Q: An arginine sits in a loop of the target, a PTS EIIB type-4 domain-containing protein from Bacillota, near a largely hydrophobic helical patch. How does the starting nanobody meet this site?

The target sequence is: MKNVFVRIDDRLLHGQVVVSWIPYLRAKEVVIADDEYANDEFISELIKSSGPEGVIVHVKTIDETAAYLSDDNQNKILVLLRSIEGIKKLIKKTKISSINIGGVGAAQGRKRYYNSIHLSDDELNILNDIANDNIYVEIRILPKDKAIIIKGN

The starting nanobody is: EVQLVESGGGLVKPGGSLRLSCAASGFTFSLYLMAWFRQAPGKEREFVSAINPSGKTLYVDSVKGRFTISRDNAKNSLYLQMNSLRAEDTAVYYCAASDSWAPVEGMIEYWGQGTLVTVSS

The two are predicted to dock like this:
Amino acid sequence: MKNVFVRIDDRLLHGQVVVSWIPYLRAKEVVIADDEYANDEFISELIKSSGPEGVIVHVKTIDETAAYLSDDNQNKILVLLRSIEGIKKLIKKTKISSINIGGVGAAQGRKRYYNSIHLSDDELNILNDIANDNIYVEIRILPKDKAIIIKGN
Amino acid sequence: EVQLVESGGGLVKPGGSLRLSCAASGFTFSLYLMAWFRQAPGKEREFVSAINPSGKTLYVDSVKGRFTISRDNAKNSLYLQMNSLRAEDTAVYYCAASDSWAPVEGMIEYWGQGTLVTVSS
């Protein structure tokens, strides 16, 4: 997937993504991969309409996202997922070579792991399992930041 | 401390107009998506309108052409001009703020206390 960048961000499409990641990647498309939002026609239409000029915003289920990414794409695509659980489902359905962890905030059961990134023990185990399968897993909030690599165990 | 304070609600006859205001403080207003939600008695709170930091506006279908959202970043203020009001517009109107560009209730970070709009003969 040379044209696909996969990011976990619990706020999905927000200002930091719009002003930094979209231009840095030269992304022409954003896919919000979320089963809840994709299955709500009203919410989906709001999200699709909220994107910046010149960027197509899609809202798709995880299965629809996997199918979409399996096509040969000439556009650069930013894929946003809300959760680490969502990425587990996606990588079962399509080949993903790398994952960016950019937004996982404080919540019950999570501990601060690095900077503003908080993870539960289960979430960290999932990320380590993904890294053990030779998928590159990085924590990098902004494109200019040095990546913190999750190497597995 | 973040504050969102709504004003401009009241009683109005069908076909009338009101202008709601929301004064914001405690965050960088110009970087936030601002929105109006409303809650009629006995119903769930619903999305009405949003305006993102780039100035793009969104409306629920039932208010398109009648309501106009705007913002003044110099005054940290959000507005909703409501024209051609109908009985079904009767609700408490809430100012809302999020740094997410998705105007989904679950993504809203800050809420005002609400201002009541009553549309009655």
């Amino acid at each position: 997937m040379k044209n696909v960048f996969v990011r976990i961000d619990d706020r999905l499409l927000h200002g930091q993504v719009v002003v930094s990641w979209i231009p840095y990647l030269r992304a022409k498309e954003v896919v919000i991969a979320d089963d809840e939002y994709a299955n709500d026609e009203f919410i989906s239409e709001l999200i699709k309409s909220s994107g910046p000029e010149g960027v197509i915003v899609h809202v798709k289920t995880i299965d629809e996202t996997a199918a979409y990414l399996s096509d040969d794409n000439q556009n650069k695509i930013l894929v946003l997922l809300r959760s680490i659980e969502g990425i587990k489902k996606l990588i079962k359905k399509t080949k993903i070579s790398s994952i960016n962890i950019g937004g996982v905030g404080a919540a019950q059961g999570r501990k601060r792991y690095y900077n503003s990134i908080h993870l539960s023990d289960d979430e960290l185990n999932i990320l380590n399992d993904i890294a053990n399968d030779n998928i590159y897993v990085e924590i990098r909030i902004l494109p200019k930041d040095k990546a913190i690599i999750i190497k597995g165990n | 401390e973040v504050q969102l304070v709504e004003s401009g609600g009241g009683l109005v006859k069908p076909g009338g107009s009101l202008r709601l205001s929301c004064a914001a403080s405690g965050f960088t207003f110009s970087l936030y998506l601002m929105a109006w939600f409303r809650q009629a008695p006995g119903k769930e709170r619903e999305f009405v309108s949003a305006i993102n930091p780039s100035g793009k506006t969104l409306y629920v279908d039932s208010v398109k052409g009648r309501f106009t959202i705007s913002r003044d970043n110099a005054k940290n203020s959000l507005y909703l001009q409501m024209n051609s009001l109908r009985a079904e517009d009767t609700a408490v109107y809430y100012c809302a703020a999020s740094d997410s560009w998705a105007p989904v209730e679950g993504m809203i970070e800050y809420w005002g206390q609400g201002t009541l709009v009553t549309v009655s003969s």

A: All structures and outcomes here are computed, and none is measured. Numbering runs sequentially along each chain, not by an antibody scheme.

The arginine is the target's R11, and the binder's D99, in CDR3, forms a salt bridge with it. Further along CDR3, S100 and W101 hydrogen-bond to the backbone of the same target loop, P103 and V104 rest on the helical patch, and M107 touches both regions. Framework residues F47 and V60 cover the target's F42, while K56 in CDR2 reaches the target's S49. Each variant is compared with the template, meaning the best design so far.

Q: What does S100L+V104M do?

A: This CDR3 pair is predicted to impair binding. In the template, S100 hydrogen-bonds to the target backbone at R11 and L13, and V104 nestles against the target's Y37, I43 and I47. Both replacements are larger and might crowd the interface, but the variant has no reliable pose, and neither substitution can be blamed separately.

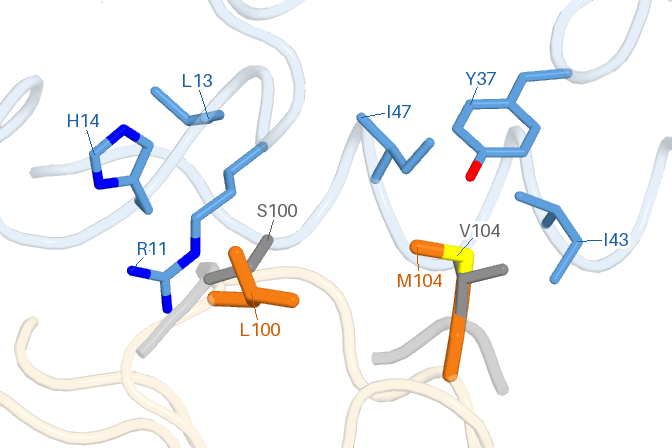
S100L+V104M near target R11, L13, Y37, I43 and I47, with old side chains in gray, new ones in orange and target residues in blue. In every panel, a dashed line is a polar contact in that particular model; only those that persist from model to model count as bonds in the text.

Q: And S100K alone?

A: Predicted binding is far weaker. The binder cannot be placed with confidence, so lysine's contacts are unknown. A long, positively charged chain plausibly fits badly where serine lies close against the backbone of the target's R11.

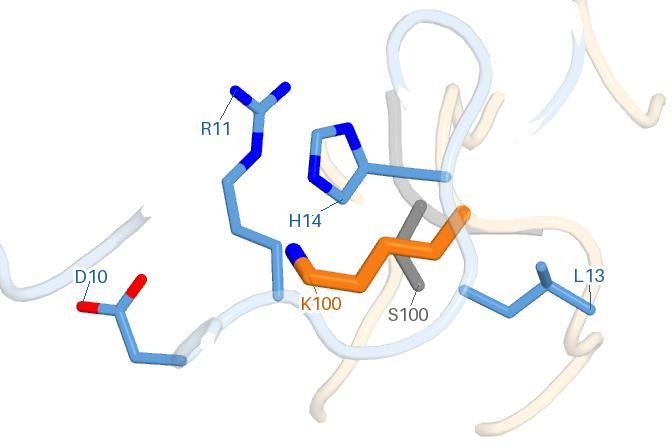
S100K beside target D10, R11, L13 and H14.

Q: How does S100T fare?

A: It is disfavored by the calculation. Threonine keeps a hydroxyl but adds a methyl group next to it, and again no trustworthy pose emerges. The likely reading is that even this small branch is awkward so near the target loop.

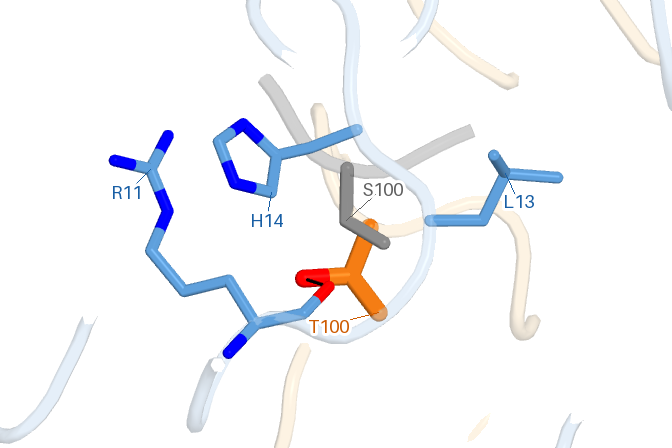
S100T with target R11, L13 and H14.

Q: What about D99E, one position earlier?

A: D99E is predicted to improve binding, and this variant becomes the template. Glutamate keeps the salt bridge and packing with the target's R11, although the backbone hydrogen bond to the target's G15 disappears. The binder's N52 also gains a hydrogen bond to the target backbone at S50. The extra methylene may let the acid reach the arginine while the rest of the binder settles more comfortably.

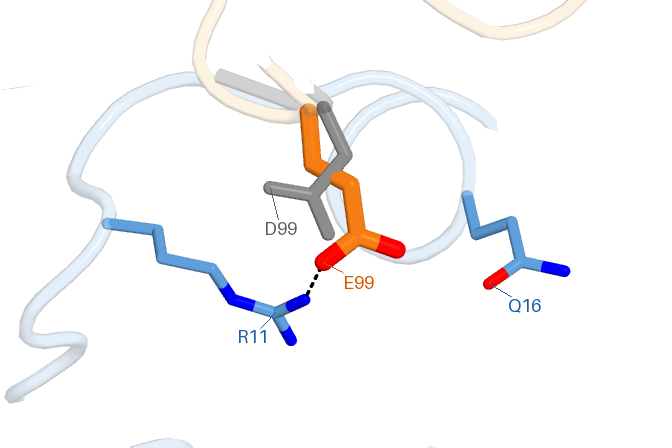
D99E alongside target R11 and Q16.

Q: What happens with L58P in CDR2?

A: It is predicted to be neutral, so the template keeps leucine. L58 lies against the target's L46, S49 and S50, whereas proline reaches only L46. The binder's K56 picks up a hydrogen bond to the target backbone at G51, which may offset the lost packing.

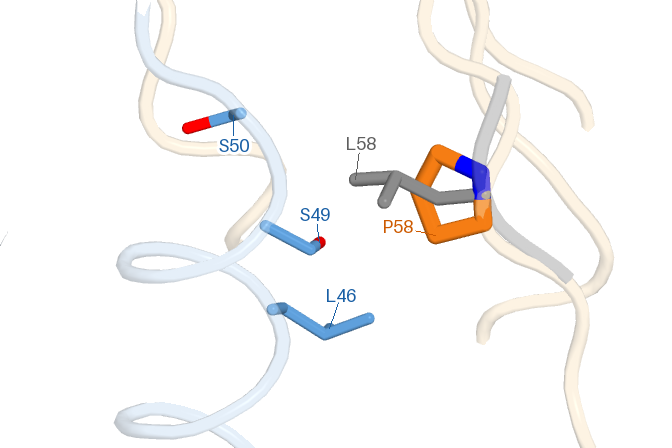
L58P facing target L46, S49 and S50.

Q: Back in CDR3, what does M107L do?

A: Predicted binding is about the same, and methionine stays. M107 touches the target's L12 and Y37, and leucine retains only Y37. The binder's N52 and W101 also lose hydrogen bonds to the target's S50, and its K56 stops leaning on the target's S49. The contacts do not explain why these losses cost so little.

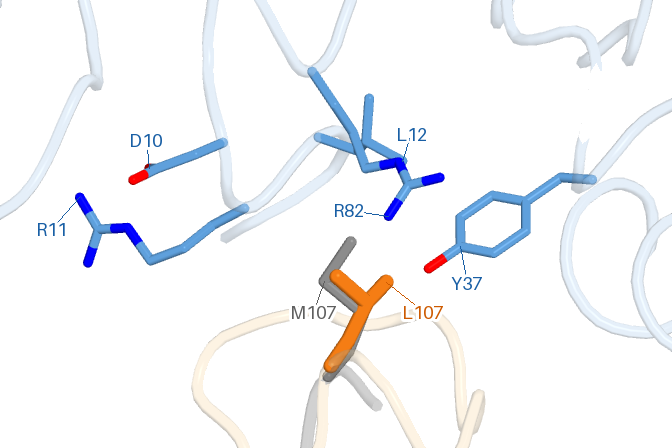
M107L among target R11, L12, Y37 and R82.

Q: How does E99N compare?

A: The substitution is predicted to be deleterious. Asparagine still lies against the target's R11, but its neutral amide cannot form the salt bridge, and the binder's M107 loses touch with the target's L12. Since aspartate and glutamate both make that bridge, a negative charge appears useful here.

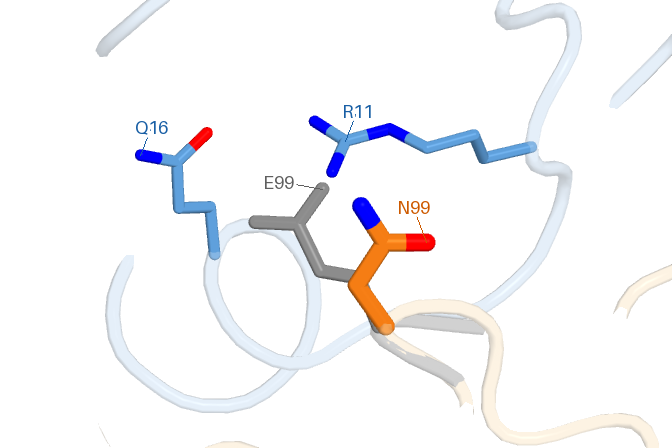
E99N next to target R11 and Q16.

Q: And M107N?

A: Predicted binding is weaker. Methionine's packing against the target's L12 and Y37 gives way to a hydrogen bond with Y37, and the binder's W101 loses contact with the target's P52. A polar amide must shed water to enter an interface, and the new bond probably fails to repay both that cost and the lost nonpolar contact.

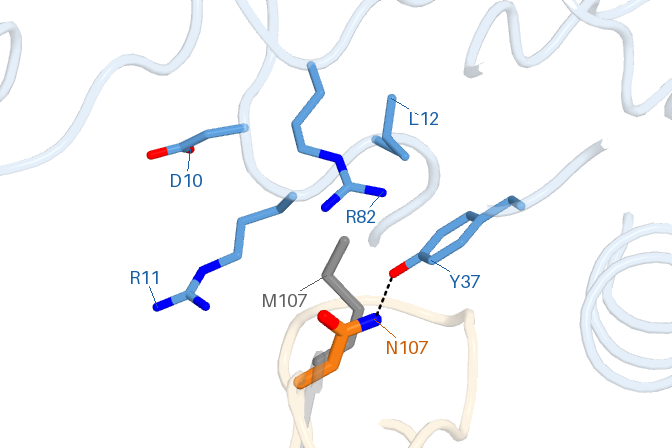
M107N with target R11, L12, Y37 and R82.

Q: What is the effect of W101R?

A: It is predicted to impair binding severely. The template's tryptophan, in CDR3, spreads over the target's L13, H14, G15 and P52, with backbone hydrogen bonds involving L13 and S50. The arginine variant yields no dependable pose. Presumably a flexible, charged chain is a poor substitute for a broad aromatic ring on this surface.

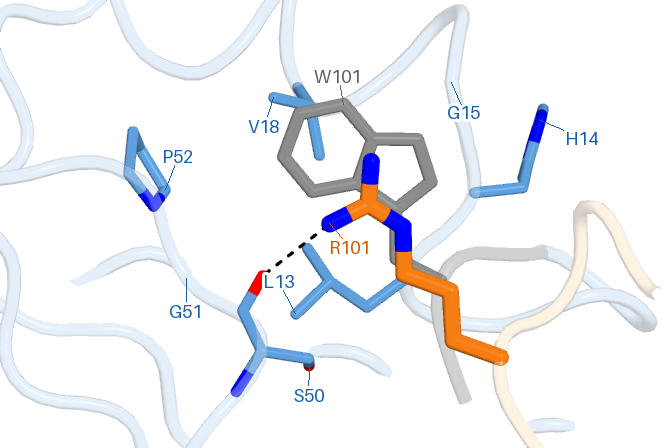
W101R near target L13, H14, G15, S50 and P52.

Q: What about K56S+M107V, spanning CDR2 and CDR3?

A: The calculation disfavors this variant. S56 keeps lysine's packing and hydrogen bond at the target's S49, but V107 makes no lasting contact where methionine meets L12 and Y37 of the target. The pose also shifts: binder residues L31, L58 and W101 gain contacts with target G15, F42 and S50, respectively, while binder F47, N52 and L58 lose theirs with target L46, S50 and S49. Valine may be too short, though its effect is not isolated.

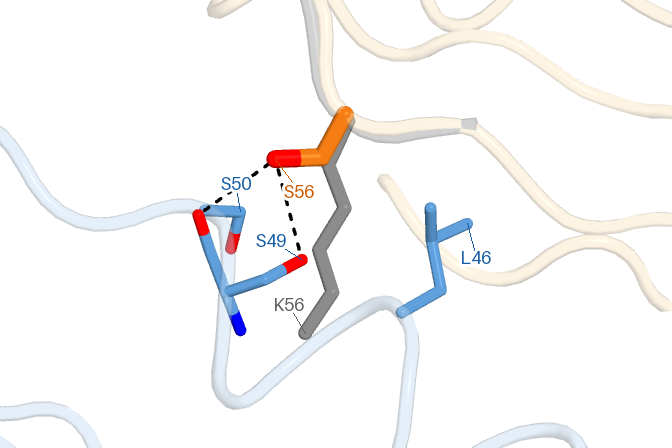
K56S near target L46, S49 and S50, with the old binder superimposed on the new pose.

Q: How does W101Y do?

A: It is predicted to weaken binding. Tyrosine preserves the backbone hydrogen bonds and still covers the target's L13, H14 and G15, but it touches V18 in place of P52. In this template, the wider reach of tryptophan may be worth more than that new contact.

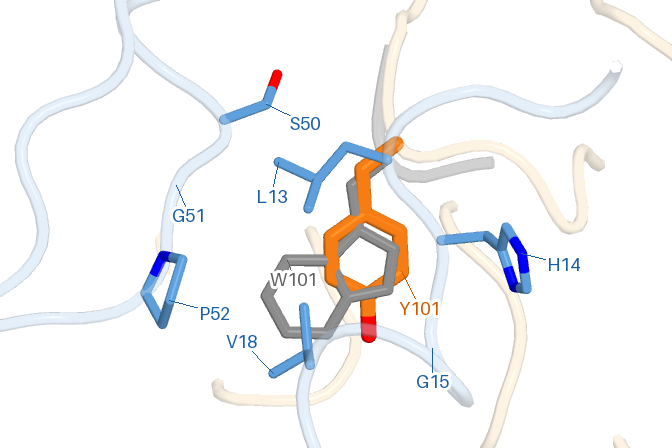
W101Y against target L13, H14, G15, V18 and P52.

Q: What comes of L31S+S100D?

A: This pair is predicted to be strongly deleterious, and its pose is uncertain. In the template, L31 of CDR1 only grazes the target's G15, whereas S100 lies against R11 and bonds to the target backbone. Aspartate cannot donate a side-chain hydrogen bond as serine can, which makes it the likelier cause, but L31S may contribute.

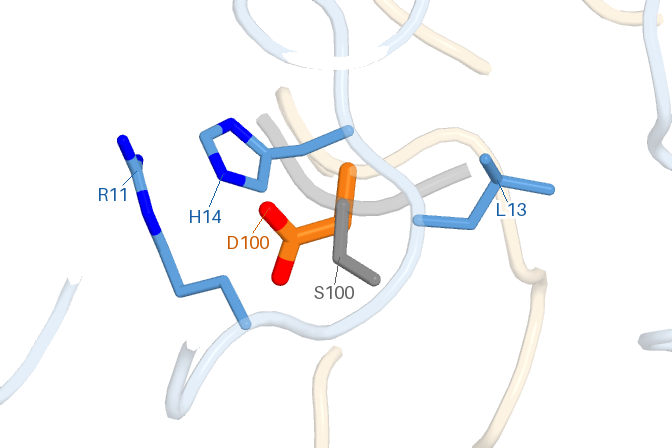
S100D beside target R11, L13 and H14.

Q: And A102I in CDR3?

A: Predicted binding is stronger, so A102I joins D99E in the template. Alanine touches only the target's I47, while isoleucine also reaches L12 and L13. It seems to fill a hydrophobic space between the target's loop and helix.

Elsewhere, the binder's K56 gains a hydrogen bond to the target backbone at G51, and its M107 meets the target's R11. Binder residues N52, K56 and W101 give up, respectively, a hydrogen bond to S50, packing against S49 and packing against P52.

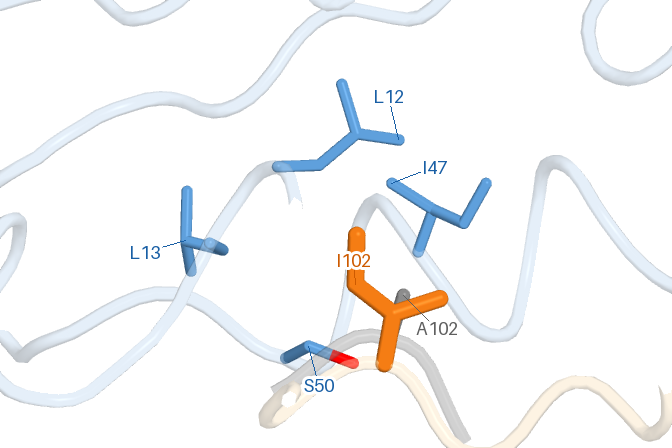
A102I amid target L12, L13, I47 and S50.

Q: What does S100D+P103R do?

A: It is heavily disfavored by the calculation, with no reliable placement of the binder. In the template, S100 bonds to the target backbone at R11, and P103 just brushes the target's L46 and S50. Losing serine's hydroxyl could disrupt that bond, and losing proline could loosen CDR3, but the two effects cannot be separated.

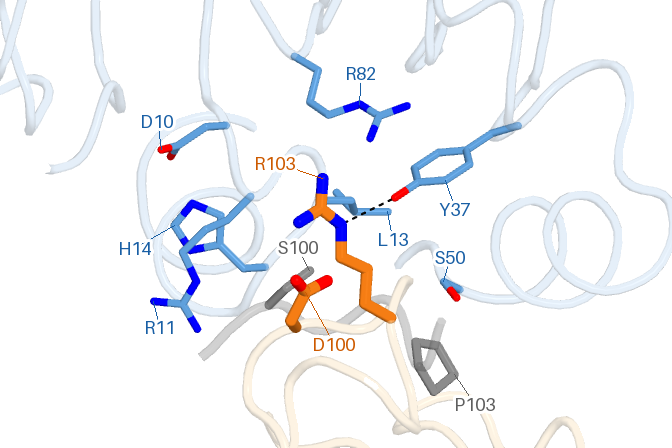
S100D+P103R with target R11, L13, Y37, S50 and R82.

Q: How about S100Q?

A: Predicted binding is much weaker. Glutamine still touches the target's R11 but lacks serine's hydrogen bond to its backbone. The binder's K56 loses its bond to the target's G51, and its W101 and V104 lose packing against the target's G15 and Y37, respectively. Such scattered losses suggest that a longer side chain here pushes the binder out of position.

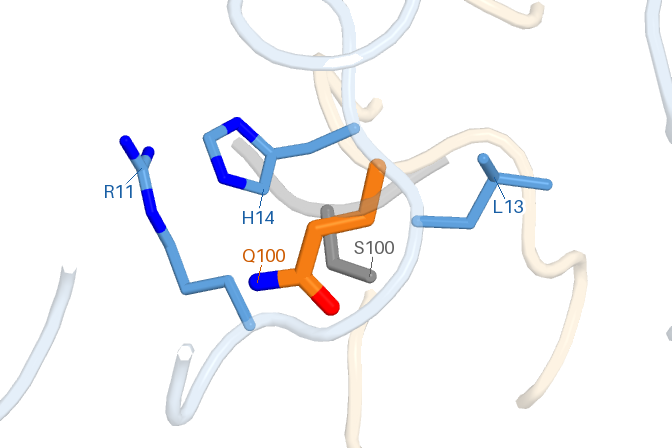
S100Q near target R11, L13 and H14.

Q: What does W101Y do in the current template?

A: Here it is predicted to be neutral, and tryptophan is retained. Both rings cover the target's H14, G15 and V18, both residues pair their backbone with L13, and tyrosine adds a backbone hydrogen bond with S50. With I102 present, tryptophan has no contact with the target's P52 to lose, which may be why the same substitution is now tolerated.

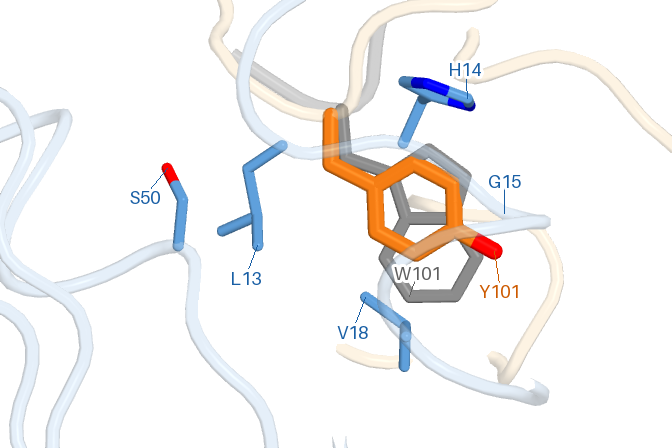
W101Y alongside target L13, H14, G15, V18 and S50.

Q: And M107L+E109Q, both in CDR3?

A: The pair is predicted to be beneficial, and both substitutions enter the template. Methionine touches the target's R11, L12, Y37 and R82, while leucine keeps only Y37. E109 has just a glancing contact with R11, and Q109 has no persistent partner on the target. These contacts do not explain the gain. M107L alone is predicted to be neutral, but in an earlier template, so neither substitution can take the credit.

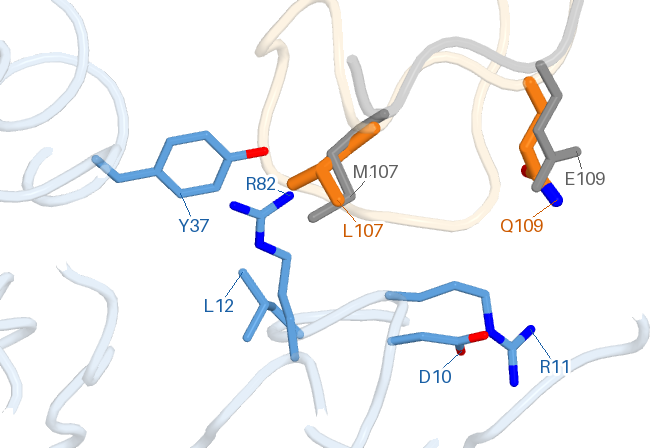
M107L+E109Q near target R11, L12, Y37 and R82.

Q: Which design ranks best overall?

A: It is D99E+A102I+M107L+E109Q, with far stronger predicted binding than the start and a confidently modelled interface.

Its sequence is: EVQLVESGGGLVKPGGSLRLSCAASGFTFSLYLMAWFRQAPGKEREFVSAINPSGKTLYVDSVKGRFTISRDNAKNSLYLQMNSLRAEDTAVYYCAASESWIPVEGLIQYWGQGTLVTVSS

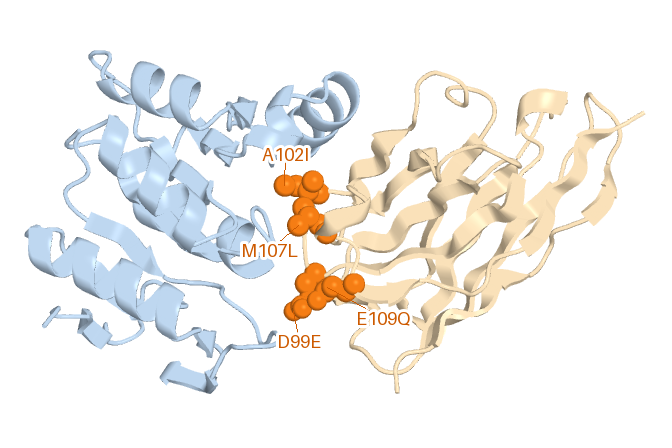
The whole final complex, with the target in pale blue, the binder in pale orange and the side chains of D99E+A102I+M107L+E109Q as orange spheres.

Q: What does this target want from a binder?

A: The predictions favor a CDR3 that grips both the loop and the helical patch. On the loop side, they prefer an acid at binder position 99, glutamate over aspartate, to pair with the target's R11. Serine is favored at 100, where it hydrogen-bonds to the target backbone. Position 101 suits an aromatic ring, with tryptophan more dependable than tyrosine.

Toward the helical patch, they favor hydrophobic side chains: isoleucine at 102 against the target's L12, L13 and I47, and leucine or methionine at 107 against its Y37. The binder's P103 and V104 complete this surface, supported by F47, K56, L58 and V60, although of these only L58 is varied alone. Q109 is supported only in combination with L107.

The predictions argue against anything larger than serine at 100, a neutral amide in place of the acid at 99, arginine at 101, and a short polar side chain at 107.